Tuning a nanobody against the otu1 thioesterase

A protein surface that mixes acidic, basic and nonpolar groups is demanding to bind, because each polar group buried gives up water and needs a partner in return. Here that surface belongs to otu1, a putative ubiquitin thioesterase from Schizosaccharomyces pombe, and the binder is a nanobody of 125 residues. All structures and binding effects are computational predictions, with no experimental measurements behind them.

Target sequence: MSSLRLRLKYENQSAVETVEANATVGSFLDLVAAKFSLPRNSIALKFGFPPQDIPLVNSDVPLSTLVSSGQQILVLKNAATSFSTNEPAKPPIPNAATKPTFPPQTEISNPPAVSHQSKNTSQDPPYVSTPIGDIALRVMPDDNSCLFRALSKPLGFSPYELREIVANQVLSNPDIYSTAILGKPSIEYASWIRKETSWGGYIELSILSSHFGVEICSVDVKTGRVDSYNPQPATGQRTYIVYSGIHYDLAALAAVLWDTDVDVVLFDASDVTITPYVQQLASLLKNMHYYTDTASFSIRCTICGTGLVGEKDATAHALATGHTQFGEY

Starting nanobody: DVQLVESGGGLVQPGGSLRLSCAASGFTFSYYEVGWFRQAPGKEREFIGAISYGGSITHYADSVKGRFTISRDNSKNTLYLQMNSLRPEDTAVYYCAKDRNLSHEWRSPNAYDYWGQGTLVTVSS

Numbering is sequential along each chain. Residues belong to the nanobody unless marked as the target's, and CDR1 to CDR3 are its binding loops. The starting design, which cannot be placed reliably on the target, is the first running best.

1. Y31→T, Y53→M and L102→Y alter CDR1, CDR2 and CDR3 respectively, at positions with no assignable contacts. The combination is predicted to be unfavorable for binding and is dropped. Its placement is also uncertain, so no structural reason can be given.

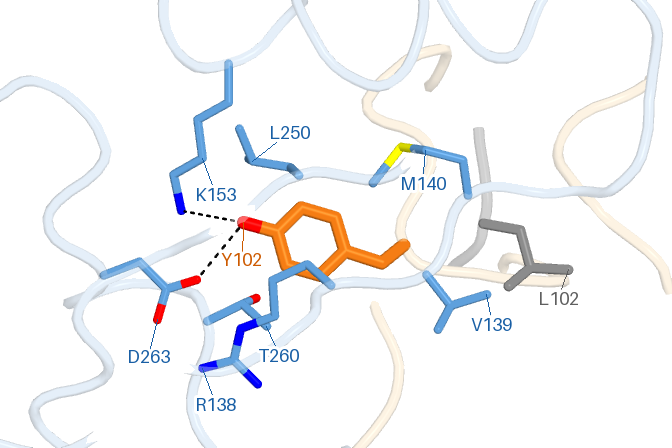
L102→Y near target M140, K153 and L250, with the old side chain gray, the new one orange and target residues blue. Only one of the repeated predictions is pictured each time, with dashes for its possible hydrogen bonds; only those that persist from model to model count as bonds in the text.

2. Y31→H and E33→D in CDR1 join N101→G in CDR3, again on the starting design. The mutant shows better predicted binding and becomes the running best. A defined complex appears: H31 rests against target Y160 and hydrogen-bonds to it, D33 forms a salt bridge with target R149, and G101 grazes target S152 and F157 to P159. The smaller residues at 33 and 101 may permit a closer approach, although no substitution is tested alone.

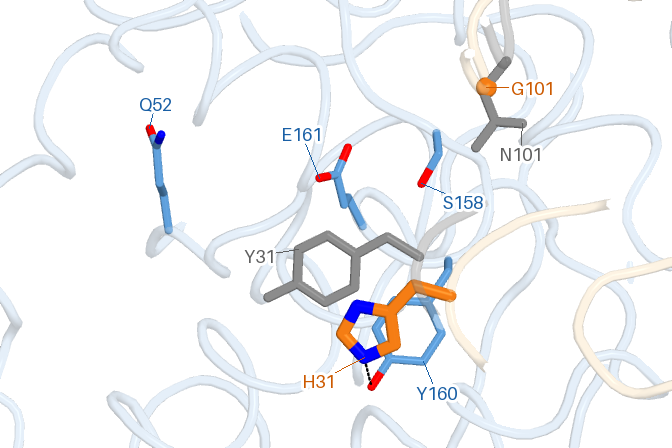
N101→G and Y31→H, with target S158, Y160 and E161.

3. D33→E and G101→N restore two starting residues, while L102→Q replaces a leucine lying against target G156 and F157. The computed call is unfavorable. No dependable binding geometry remains, perhaps because the salt bridge and the close CDR3 fit are both disturbed.

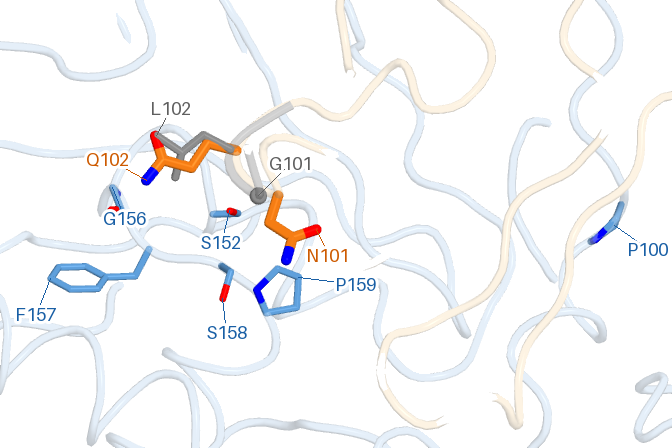
L102→Q and G101→N, with target S152, G156 and F157.

4. D33→E and G101→N now accompany L102→N, putting a shorter amide in place of the same nonpolar contact. The mutant is predicted to be strongly affinity-lowering. Its position on the target is unresolved, leaving the larger penalty unexplained.

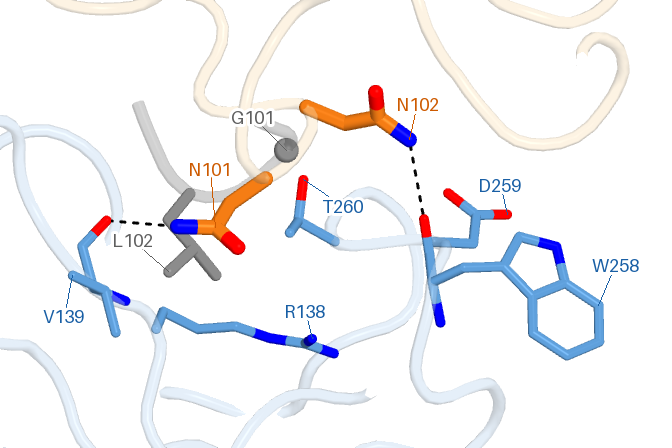
L102→N and G101→N, with target R138, W258 and T260.

5. D33→E and G101→N are combined with Y53→H, replacing a tyrosine that contacts target Y160 and E196 and hydrogen-bonds to target R163. The set is predicted to be very unfavorable for binding. Reliable placement is lost even with L102 intact, which casts suspicion on the shared pair without clearing Y53→H.

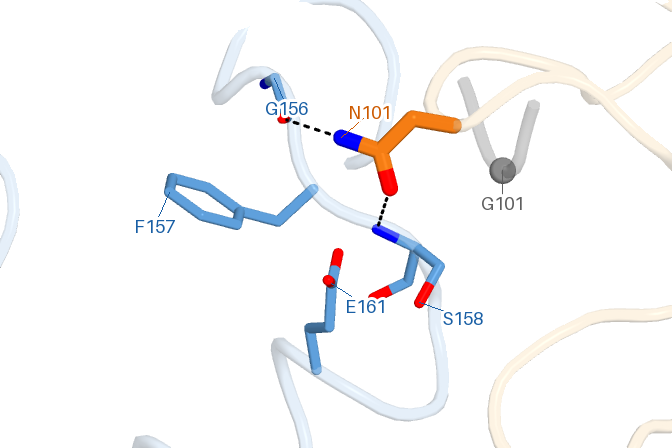
G101→N, with target G156, F157 and S158.

6. D33→E and G101→N come with L102→R, adding charge at the position beside target F157. This mutant shows much poorer predicted binding, so mutant 2 remains the running best. Once more no trustworthy complex emerges, consistent with a preference for D33, G101 or both.

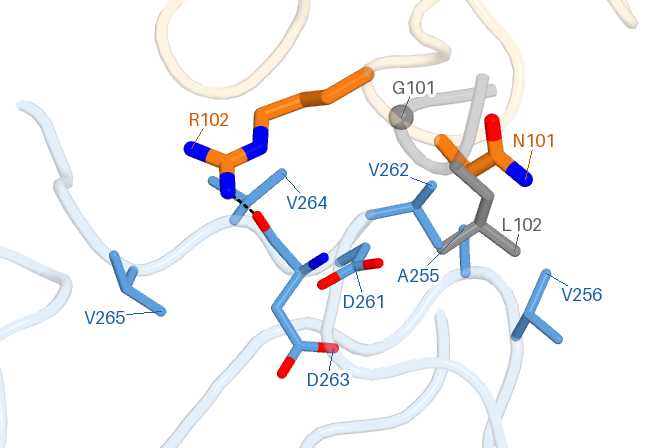
L102→R and G101→N, with target D261, V262 and D263.

7. I57→H changes a CDR2 residue that sits against target D143. The computed call is strongly favorable, and H57 is carried forward. It touches the same aspartate, while the nanobody shifts so that L102 gains target S152 and H104 loses target M140. A polar ring plausibly suits a carboxylate better than a hydrocarbon does, but the contacts do not explain the size of the gain.

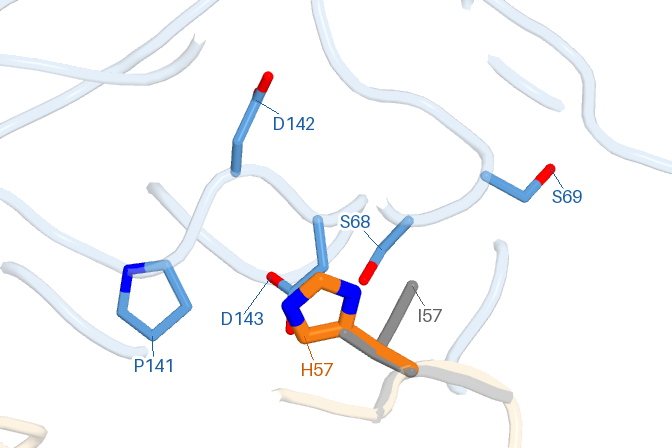
I57→H, with target P141, D142 and D143.

8. H31→V, T58→H and H104→W are made together. H31 hydrogen-bonds to target Y160, T58 in CDR2 has no consistent partner, and H104 in CDR3 contacts target P141, R149 and P159, hydrogen-bonding to the arginine. The mutant is predicted to be affinity-lowering and is set aside. In a shifted complex, W104 reaches target R138, M140, K153, L250 and T260, while H58 only brushes target N110. V31 still touches target Y160 but lacks the hydrogen bond, a loss that may contribute to the decline.

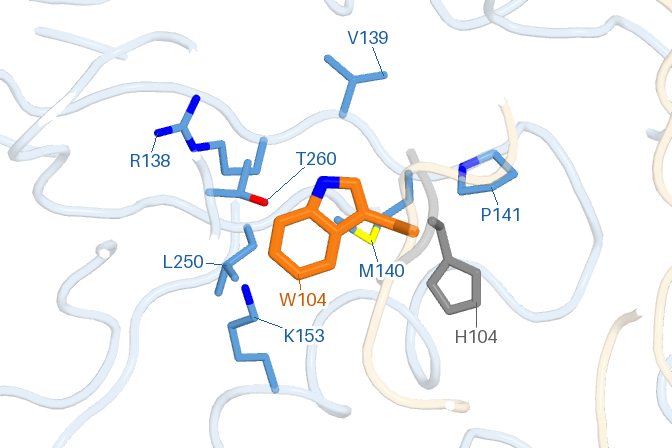
H104→W, with target R138, M140, K153 and L250.

9. H104→D alone replaces the histidine bonded to target R149. The substitution is predicted to be roughly neutral for binding, and mutant 7 stays the running best. The nanobody moves, and D104 meets target M140 and forms a salt bridge with target K153, while L102 leaves target S152. Gains and losses appear to cancel.

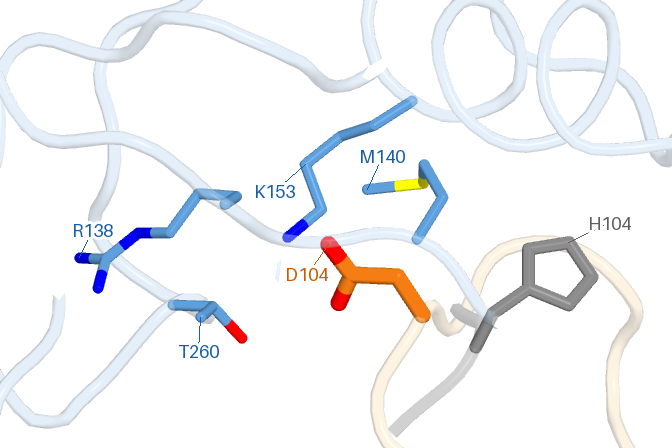
H104→D, with target R138, M140 and K153.

10. H31→L, D33→Y and H104→E replace the hydrogen-bond partner of target Y160 and two polar partners of target R149. The mutant shows far poorer predicted binding and is discarded. It cannot be placed with confidence, possibly because several orienting interactions go at once.

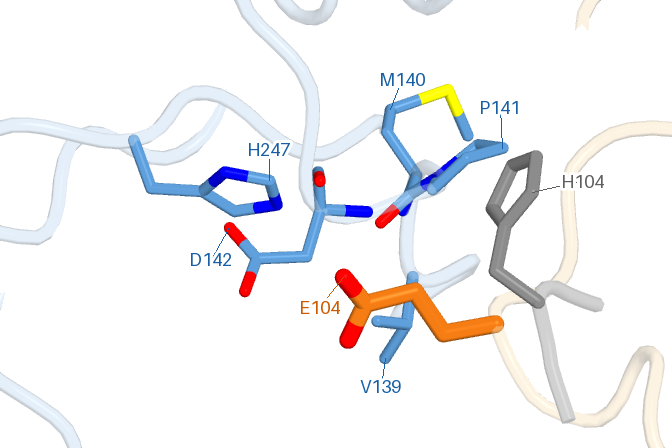
H104→E, with target M140, P141 and D142.

11. H59→Y changes a CDR2 residue without a lasting contact, H104→Y replaces the histidine at target R149, and N110→R changes a CDR3 residue that skims target D261. The computed call is favorable, and all three enter the running best. As the complex adjusts, Y59 lies against target P141 and hydrogen-bonds to target D143, and R110 forms salt bridges with target D259 and D261. Y104 occupies the patch that tryptophan reached and adds a hydrogen bond to target D263. Each interaction could help, but their shares cannot be separated.

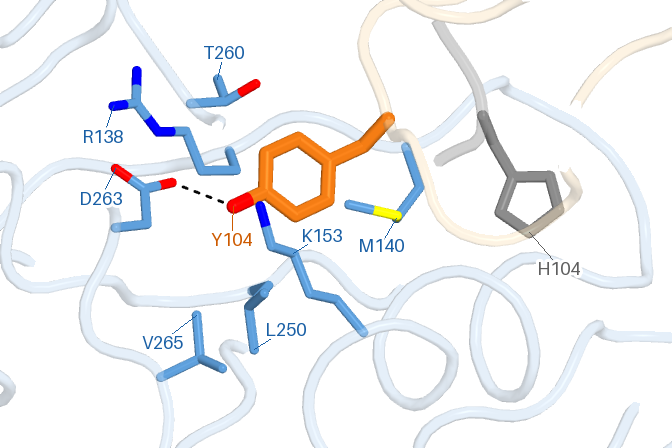
H104→Y, with target M140, K153, L250 and D263.

12. H31→Y exchanges the ring bonded to target Y160 for a larger one. The mutant is predicted to be affinity-lowering and is not kept. Y31 contacts target Y160 and E161 without the hydrogen bond, and in the shifted complex Y59 loses its packing against target P141. This single substitution suggests that histidine's bonding geometry matters more here than ring size.

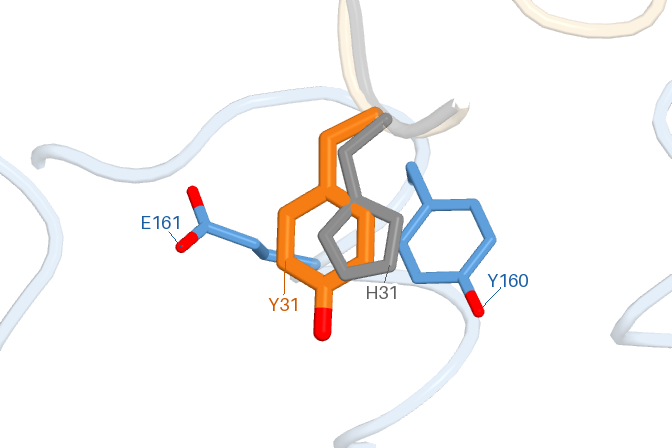
H31→Y, with target Y160 and E161.

13. R110→E reverses the charge paired with target D259 and D261. The substitution is predicted to be unfavorable for binding, so arginine stays. E110 scarcely reaches target D261, and the accompanying shift separates L102 from target S152 and E105 from target T260. Lost salt bridges and repulsion from the acidic loop are the likely causes.

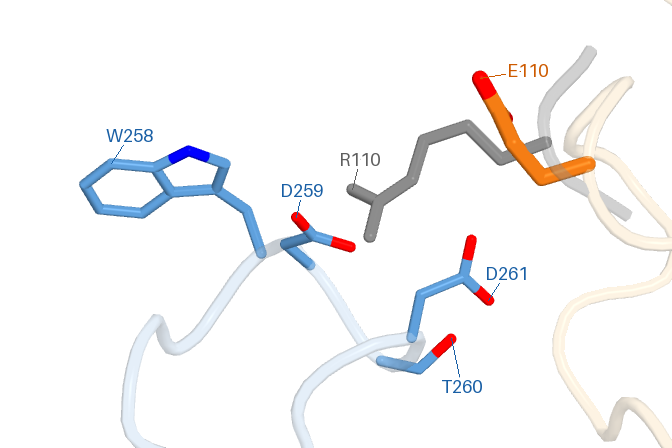
R110→E, with target D259, T260 and D261.

14. D33→Y, S52→N and Y104→Q alter the salt bridge to target R149, a CDR2 hydrogen bond to target E196, and the ring bonded to target D263. The computed call is unfavorable. Y33 instead engages target P141 and D143, and Q104 keeps much of the packing but loses target T260 and D263. N52 still bonds to target E196, yet the backbones of G54 and G55 no longer do. Any of these losses could account for the result.

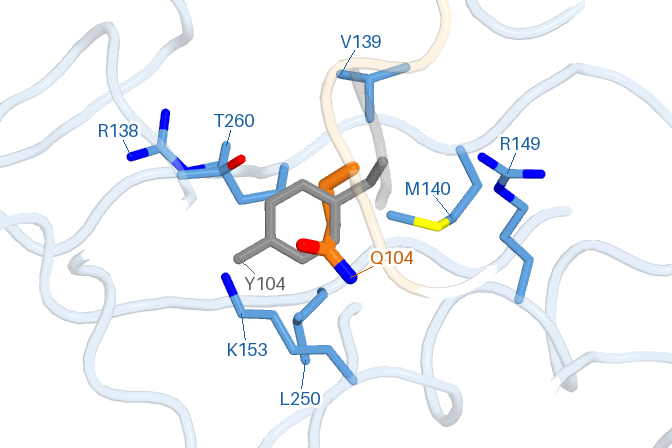
Y104→Q, with target R138, M140, K153 and L250.

Mutant 11 is the best overall, with far better predicted binding than the start and a confidently modelled interface. It carries Y31→H, E33→D, I57→H, H59→Y, N101→G, H104→Y and N110→R.

Final nanobody: DVQLVESGGGLVQPGGSLRLSCAASGFTFSHYDVGWFRQAPGKEREFIGAISYGGSHTYYADSVKGRFTISRDNSKNTLYLQMNSLRPEDTAVYYCAKDRGLSYEWRSPRAYDYWGQGTLVTVSS

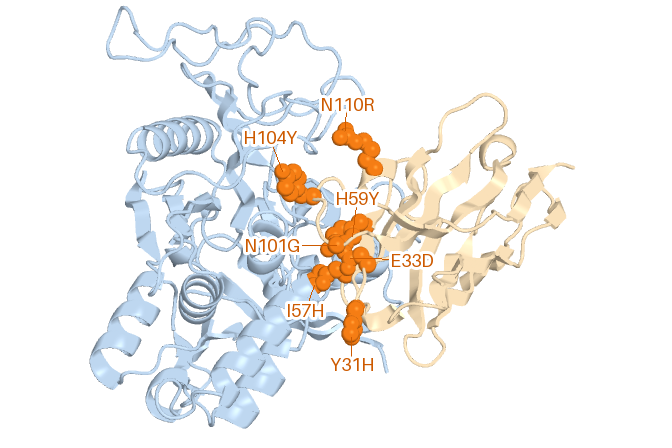
The final complex, with the target pale blue, the nanobody pale orange and side chains that differ from the start as orange spheres.

The predictions favor a binder that matches this target's local charges and uses rings able both to pack and to hydrogen-bond. Single substitutions support histidine at 31 against target Y160, histidine at 57 beside target D143, and arginine over glutamate at 110, facing target D259 and D261. Grouped substitutions support aspartate at 33 for target R149, glycine at 101, and tyrosines at 59 and 104, although 104 also tolerates aspartate in place of histidine. The modelled interface further rests on residues 52 to 56 around target E196 and on nonpolar L102 against target F157. The predictions disfavor an acid at 110, the pairing of E33 with N101, and substitutions that surrender the polar contacts at 31 or 33.